# Reshaping a nanobody against the RQC P-site tRNA stabilizing factor

Our target is the bacterial RQC P-site tRNA stabilizing factor: MAKGNSRGEDVRLDKFLQLSRLVKRRVSAREACRGGRVQVNGRIARPGREVKVGDEITLIWGRKALTVKVLALPERSIPASQAKTLYSIIGEESIPSPEYQDFS

And here is our starting nanobody, numbered sequentially along its chain: QVQLQESGGGLVQAGGSLRLSCAASGSTISRKLNGWYRQAPGKQRELVAVIVFSLTEYADSVKGRFTISRDNAKNTVYLQMDSLRPEDTAVYYCNAKELRPGGQEYWGQGTQVTVSS

Computed backbone of the complex, before any changes:
Amino acid sequence: MAKGNSRGEDVRLDKFLQLSRLVKRRVSAREACRGGRVQVNGRIARPGREVKVGDEITLIWGRKALTVKVLALPERSIPASQAKTLYSIIGEESIPSPEYQDFS
Amino acid sequence: QVQLQESGGGLVQAGGSLRLSCAASGSTISRKLNGWYRQAPGKQRELVAVIVFSLTEYADSVKGRFTISRDNAKNTVYLQMDSLRPEDTAVYYCNAKELRPGGQEYWGQGTQVTVSS
């Protein structure tokens, strides 16, 4: 289905991350994608990846991996109080650090 | 059921190299956090290398000498160990952790690495 997502205004991954407030600034979202910290449906994703409803996005930020399911794609910015309606949280896991192996 | 099988351990002289392999079955490793841990006699198990997506991190004691990698097509995680020292002597364990709710953590049975001076 090569053109199934070509509504002409499909949301880029970096834009979605910013609009959903999962990442505060779009530049930071772009850098997270380029740094290999974002997967879509189990594959490392570039900032320009088109996002679809139903996609599962895993974002590594700090020492955590957060996985969300995309519920909606806005065409324009929405208030921060409504940003969480764009996704549901599937899971959150801590990433162990070899440099800081705290057993407390 | 995910299973992890380590191989590649053995006896090596200081300064030498070994490559550990961890073959996974029952699930793909591309969606998991993978790690190599080691435990020397009388010591706590320590994380020496971790790979998640394309990101890698290393313990200071092995940085620059050890390299974690994985080959998703072969469903295998590797630990290349160069410039080995006697203090690297330990049982090395492969680890995989699912990055989702209710996800499991899996361990191999370990492979012995002995570095003689």

Let's look at the site. The nanobody's CDR2 rests on target Arg37, Ile44 and Ile60, while CDR3 reaches the strand carrying target Ile90. CDR1 and the framework meet the target loop from Ile95 to Pro98. Every structure and outcome we discuss comes from a prediction model, and nobody has measured binding.

## Arginine 100 to tyrosine

Our first mutant, with tyrosine at this CDR3 position, is level with the starting design in silico. Both side chains only graze target Glu93, so there is probably little to lose. We keep arginine.

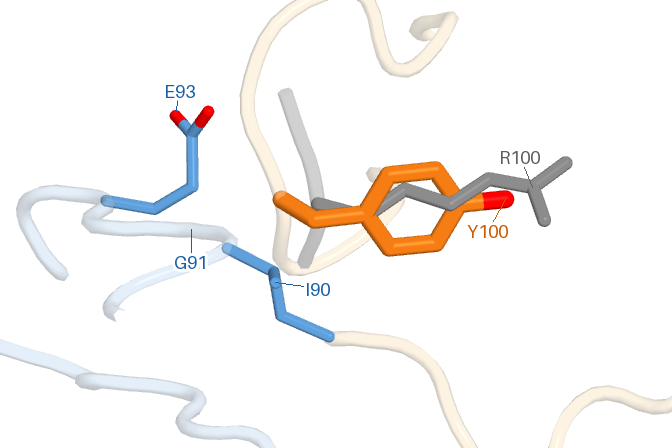
Arginine 100 to tyrosine near target Ile90, Gly91 and Glu93, with the old side chain gray, the new one orange and the target blue. Dashes in these pictures mark polar contacts in a single prediction; some don't hold up in repeat predictions, and the text doesn't count them.

## Serine 30 to glycine, glutamine 104 to arginine

These two swaps leave predicted binding about unchanged, and we keep neither. In CDR1, position 30 hydrogen-bonds to target Gln39 through its backbone, which glycine does too. Position 104 in CDR3 makes no lasting contact either way.

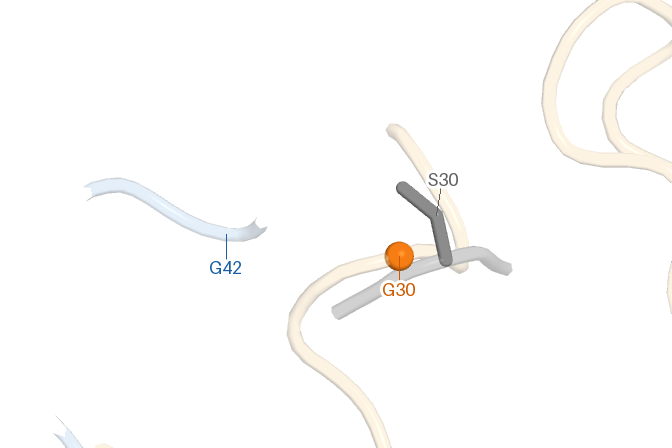
Serine 30 to glycine beside target Gly42.

## Leucine 33 to valine, serine 54 to glutamine

This pair ties with the running best in silico and is set aside. Glutamine in CDR2 settles against target Gly36 and Ile44, which serine only brushed. In CDR1, the shorter valine keeps target Pro96 but loses Ile95, so gains and losses may cancel.

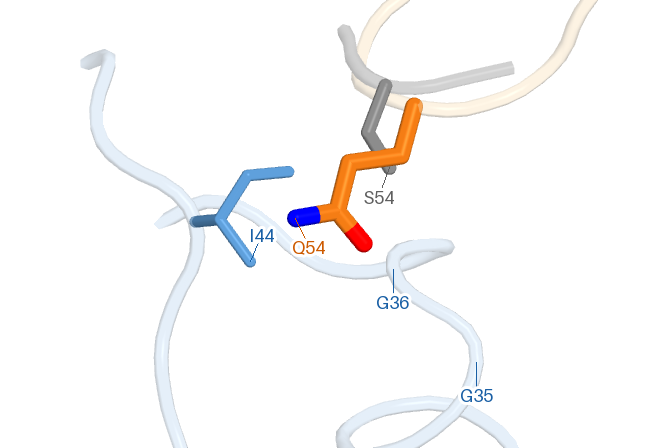
Serine 54 to glutamine near target Gly35, Gly36 and Ile44.

## Serine 54 to leucine

With leucine here, the nanobody is expected to be a stronger binder, and it becomes the running best. Leucine lies against target Gly36 and Ile44, where nonpolar contact may help. Glutamine reached the same residues, though, so contact alone is an incomplete explanation.

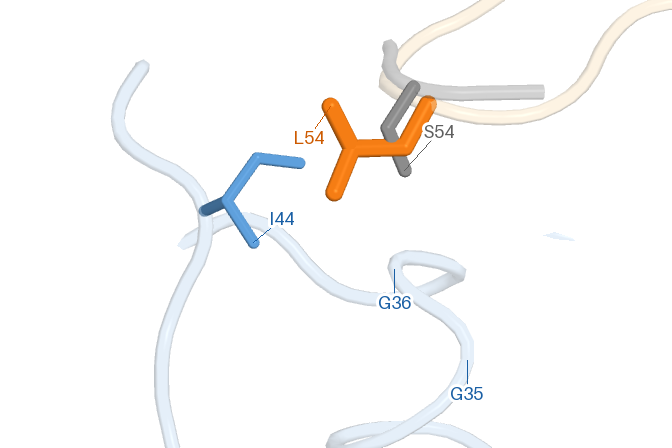
Serine 54 to leucine near target Gly35, Gly36 and Ile44.

## Proline 101 to tyrosine

This CDR3 swap outperforms the running best in silico by a wide margin, and we carry it forward. Proline touched target Ile90 and Gly91. Tyrosine spreads along the strand from Ile89 to Glu92 and makes a backbone-to-backbone hydrogen bond with Ile90. Proline has no backbone NH to donate, so both the freed backbone and the broad ring plausibly contribute.

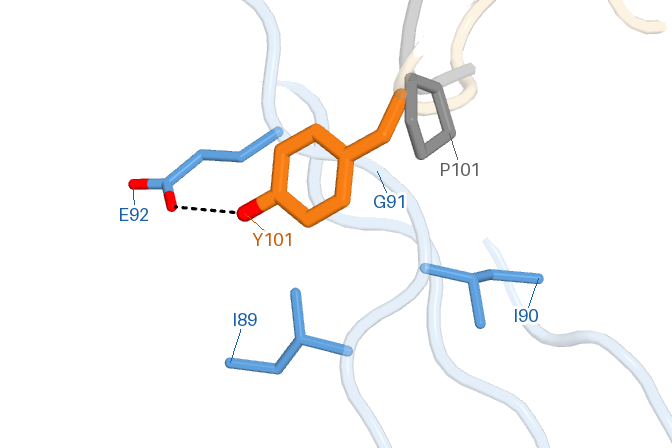
Proline 101 to tyrosine along target Ile89 to Glu92.

## Alanine 59 to threonine, leucine 99 to proline, tyrosine 101 to threonine

We expect this mutant to be a much weaker binder, and drop it. Binder Thr101 merely skims the strand and loses the bond to target Ile90. Binder Pro99 gives up packing against target Ala65 and Glu93, and Thr59 in CDR2 loosens from target Pro98. We cannot divide the blame.

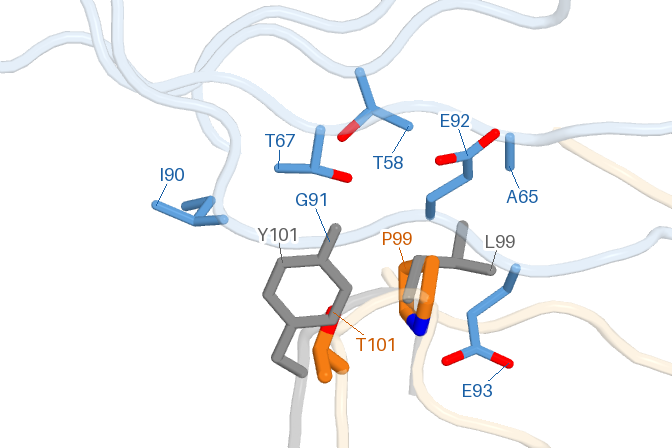
Leucine 99 to proline and tyrosine 101 to threonine near target Ala65, Thr67 and Ile90.

## Leucine 33 to lysine, phenylalanine 53 to tyrosine, leucine 54 to proline

Together these underperform badly in silico, so none stays. Lysine gains a salt bridge to target Glu93 but abandons nonpolar Ile95 and Pro96. In CDR2, tyrosine loses much of phenylalanine's packing, including target Arg37 and Ile60, while proline lets go of target Gly36. The new polar contacts apparently cannot compensate.

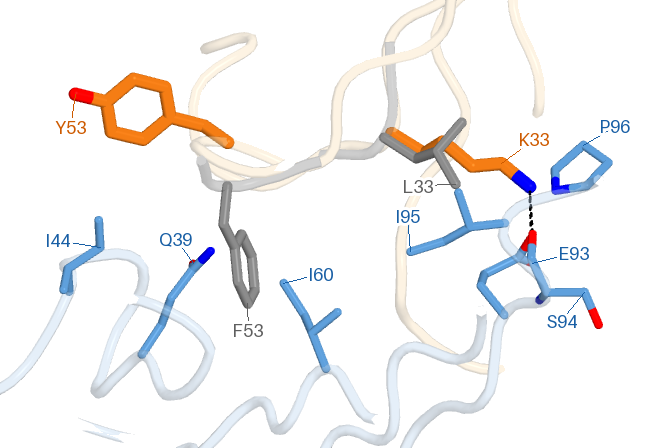
Phenylalanine 53 to tyrosine and leucine 33 to lysine near target Ile44, Ile60, Glu93 and Ile95.

## Serine 30 to glycine, phenylalanine 53 to alanine, leucine 55 to valine

This combination outperforms the running best in silico and replaces it. Of phenylalanine's broad footprint, alanine keeps only target Gln39. Glycine preserves its bond to Gln39, and valine still covers target Arg37 and Ile60.

Meanwhile, binder Leu54 gains a backbone hydrogen bond with target Gly36, and binder Val50 reaches target Ile95. Smaller side chains may let CDR2 sit closer, but no single swap can claim the credit.

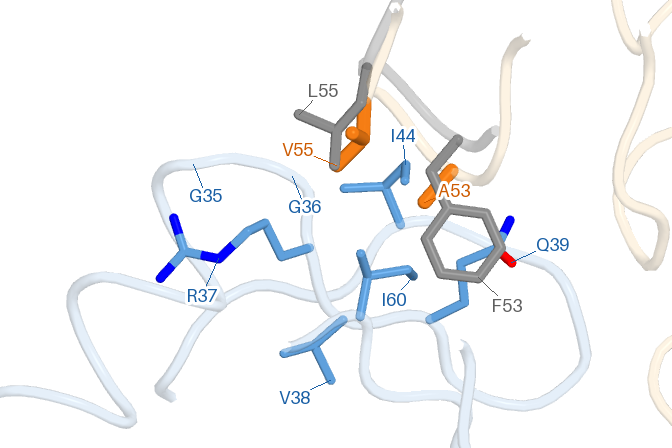
Phenylalanine 53 to alanine and leucine 55 to valine near target Arg37, Gln39 and Ile60.

## Leucine 99 to tyrosine

Tyrosine here is expected to give a weaker binder, so leucine stays. The ring meets target Thr58 and Ala65, and the residue hydrogen-bonds to target Gln39. However, leucine's backbone bond to target Thr67 and its packing against Glu93 disappear. Perhaps the extra bulk shifts CDR3.

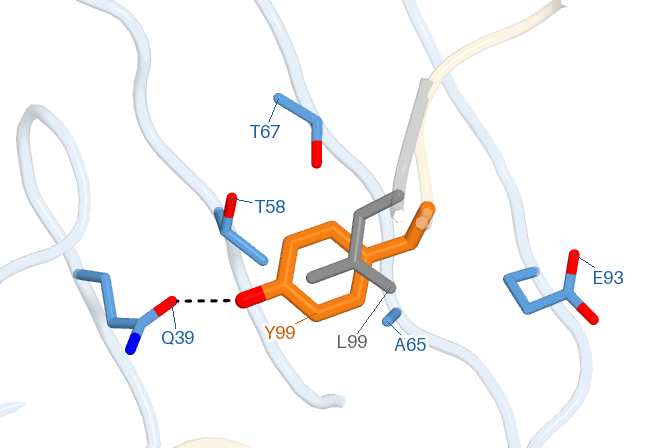
Leucine 99 to tyrosine among target Gln39, Thr58, Ala65, Thr67 and Glu93.

## Tyrosine 101 to valine

The valine mutant underperforms in silico and is discarded. Notice that the backbone bond to target Ile90 survives while the packing along the strand vanishes. That suggests the ring matters in its own right.

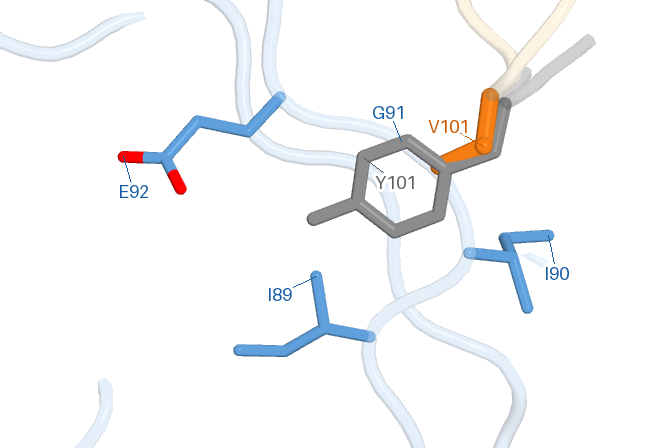
Tyrosine 101 to valine along target Ile89 to Glu92.

## Leucine 33 to methionine, asparagine 34 to valine

Predicted binding holds steady with these CDR1 swaps, and the running best stands. Methionine, also nonpolar, covers target Ile95 and Pro96 as leucine does. Neither residue at 34 engages the target consistently.

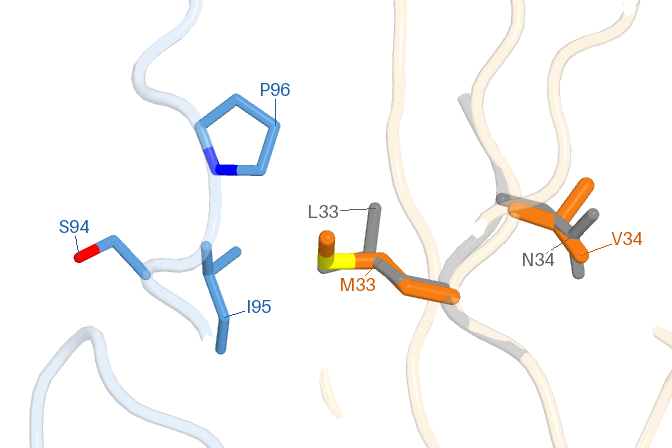
Leucine 33 to methionine and asparagine 34 to valine near target Ser94, Ile95 and Pro96.

## Leucine 33 to glutamate

Glutamate is expected to make a far weaker binder, so we leave it behind. It keeps target Pro96 but loses Ile95. Valine lost that contact too without such a drop, so the likelier problem is a charge against a nonpolar patch.

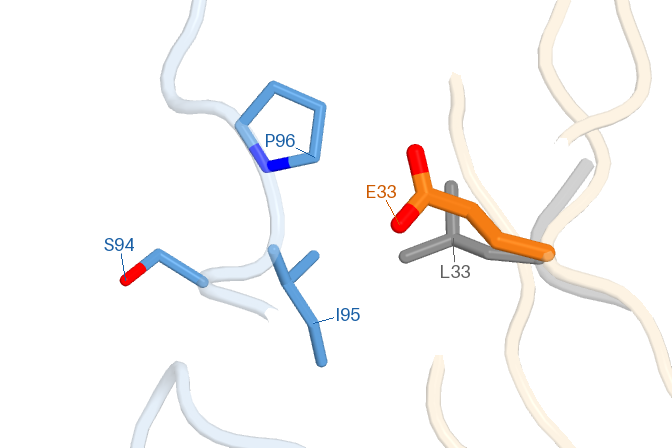
Leucine 33 to glutamate near target Ser94, Ile95 and Pro96.

## Arginine 31 to serine, arginine 100 to threonine

In silico this mutant matches the running best, which we retain. By now both arginines form salt bridges with target Glu56, and both bridges go. Serine in CDR1 makes only glancing contact, while threonine rests on target Ile90. Either that packing compensates or the bridges contribute little.

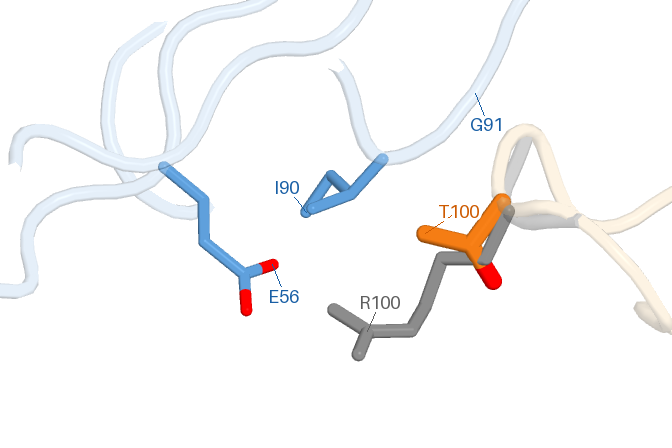
Arginine 100 to threonine near target Glu56, Ile90 and Gly91.

## Tyrosine 101 to phenylalanine

Phenylalanine is expected to bind about equally well, and we stay with tyrosine. The packing from target Ile89 to Glu92 and the backbone bond both persist, so the hydroxyl looks dispensable.

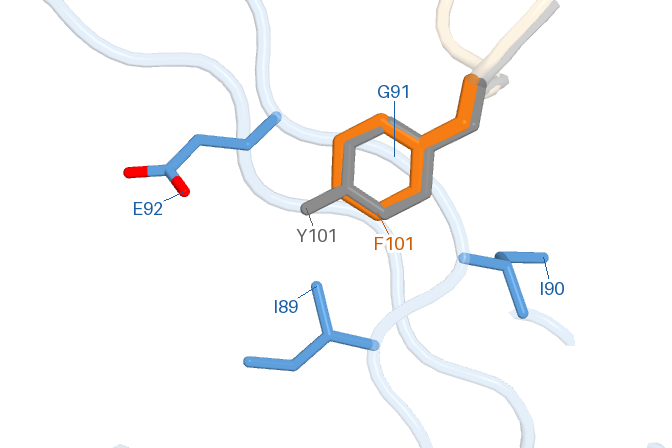
Tyrosine 101 to phenylalanine along target Ile89 to Glu92.

## Glycine 30 to leucine

This swap underperforms in silico, and glycine remains. The backbone bond to target Gln39, which serine and glycine both made, is gone. A bulky side chain may hold CDR1 too far away.

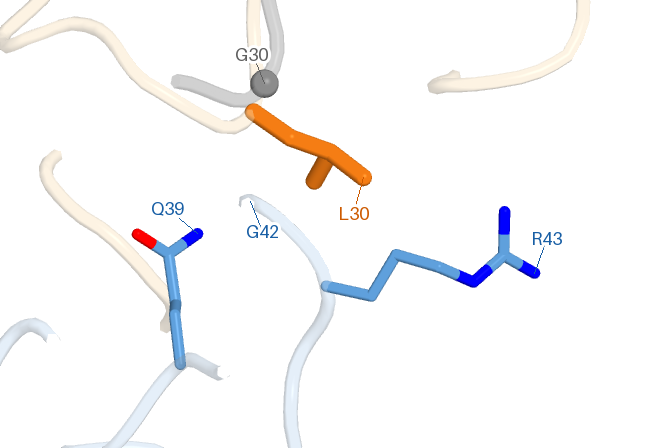
Glycine 30 to leucine near target Gln39, Gly42 and Arg43.

## Valine 50 to leucine

Lengthening this CDR2 side chain makes no clear difference in silico, so valine stays. Leucine keeps target Ile95 and Pro96 but loses Pro98, and binder Val52 slips off target Ile95. The extra size seems to buy nothing.

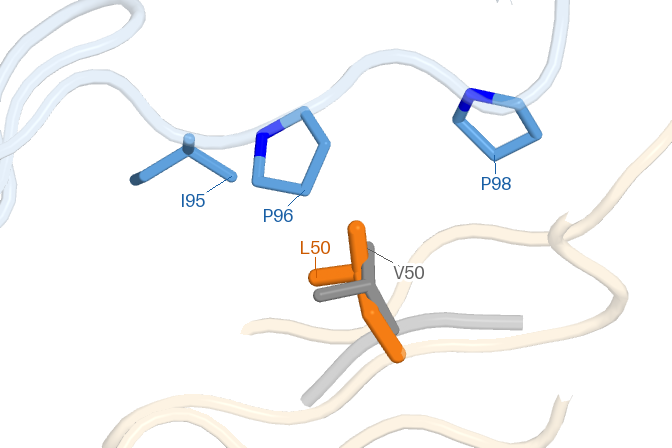
Valine 50 to leucine near target Ile95, Pro96 and Pro98.

## Valine 52 to alanine, tyrosine 58 to leucine, tyrosine 101 to leucine

This mutant underperforms heavily in silico and is dropped. Alanine in CDR2 hardly reaches target Ile60 and Ile95, which valine covered. Binder Leu101 keeps its bond and packing with target Ile90 but loses the rest of the strand. Binder position 58 stays peripheral, so the other two swaps are the likelier causes.

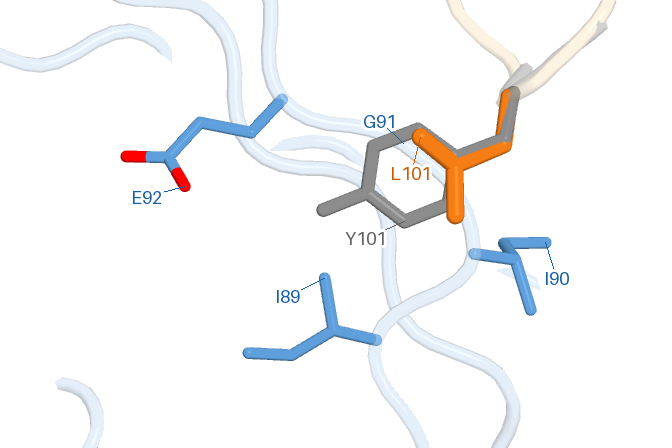
Tyrosine 101 to leucine along target Ile89 to Glu92.

## Leucine 33 to isoleucine, leucine 54 to glycine

This pair is expected to give a stronger binder and becomes the running best. Isoleucine holds target Ile95 but releases Pro96. Glycine gives up leucine's packing on target Gly36 and Ile44, yet keeps the backbone bond to Gly36. The contacts don't readily explain the gain, and we cannot separate the swaps.

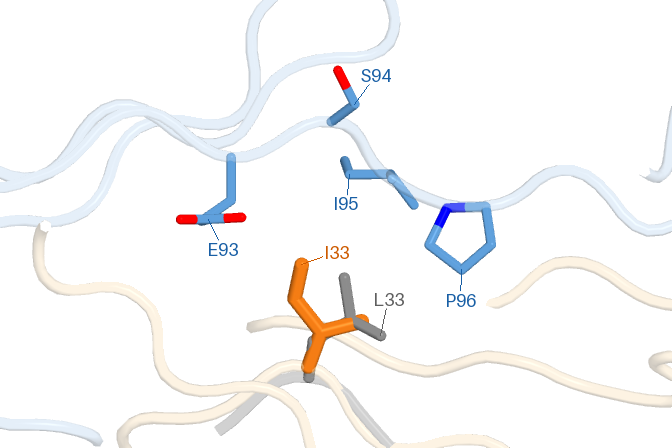
Leucine 33 to isoleucine along target Glu93 to Pro96.

## What this target wants

That mutant is our best overall: QVQLQESGGGLVQAGGSLRLSCAASGSTIGRKINGWYRQAPGKQRELVAVIVAGVTEYADSVKGRFTISRDNAKNTVYLQMDSLRPEDTAVYYCNAKELRYGGQEYWGQGTQVTVSS

It carries Gly30, Ile33, Ala53, Gly54, Val55 and Tyr101. It far outperforms the starting design in silico, and its interface is predicted with confidence.

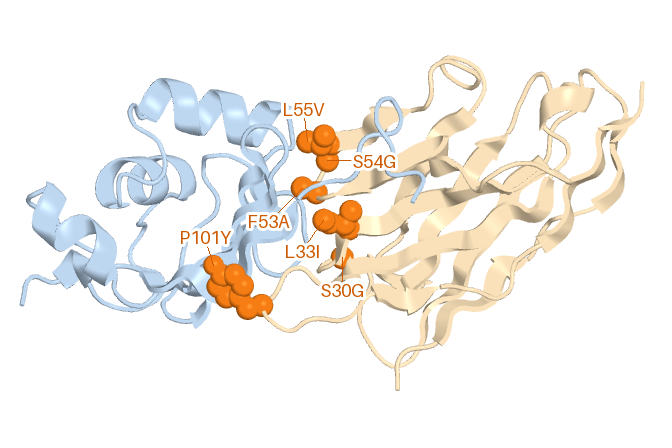
The final complex, with the target pale blue, the binder pale orange and changed side chains as orange spheres.

So what do the predictions favor? Above all, they favor an aromatic ring at binder position 101, lying along target Ile89 to Glu92 with a backbone bond to Ile90. They also favor nonpolar side chains at binder 33, 50 and 52 around target Ile95, and at binder 55 against target Arg37 and Ile60.

A small residue at binder 30 suits the backbone bond to target Gln39. Small residues at binder 53 and 54 accompany the bond to target Gly36, although they were only tested alongside other swaps. The salt bridges to target Glu56 appear optional.

Finally, the predictions argue against charge at binder 33, bulk at 30, tyrosine at 99 and giving up the ring at 101.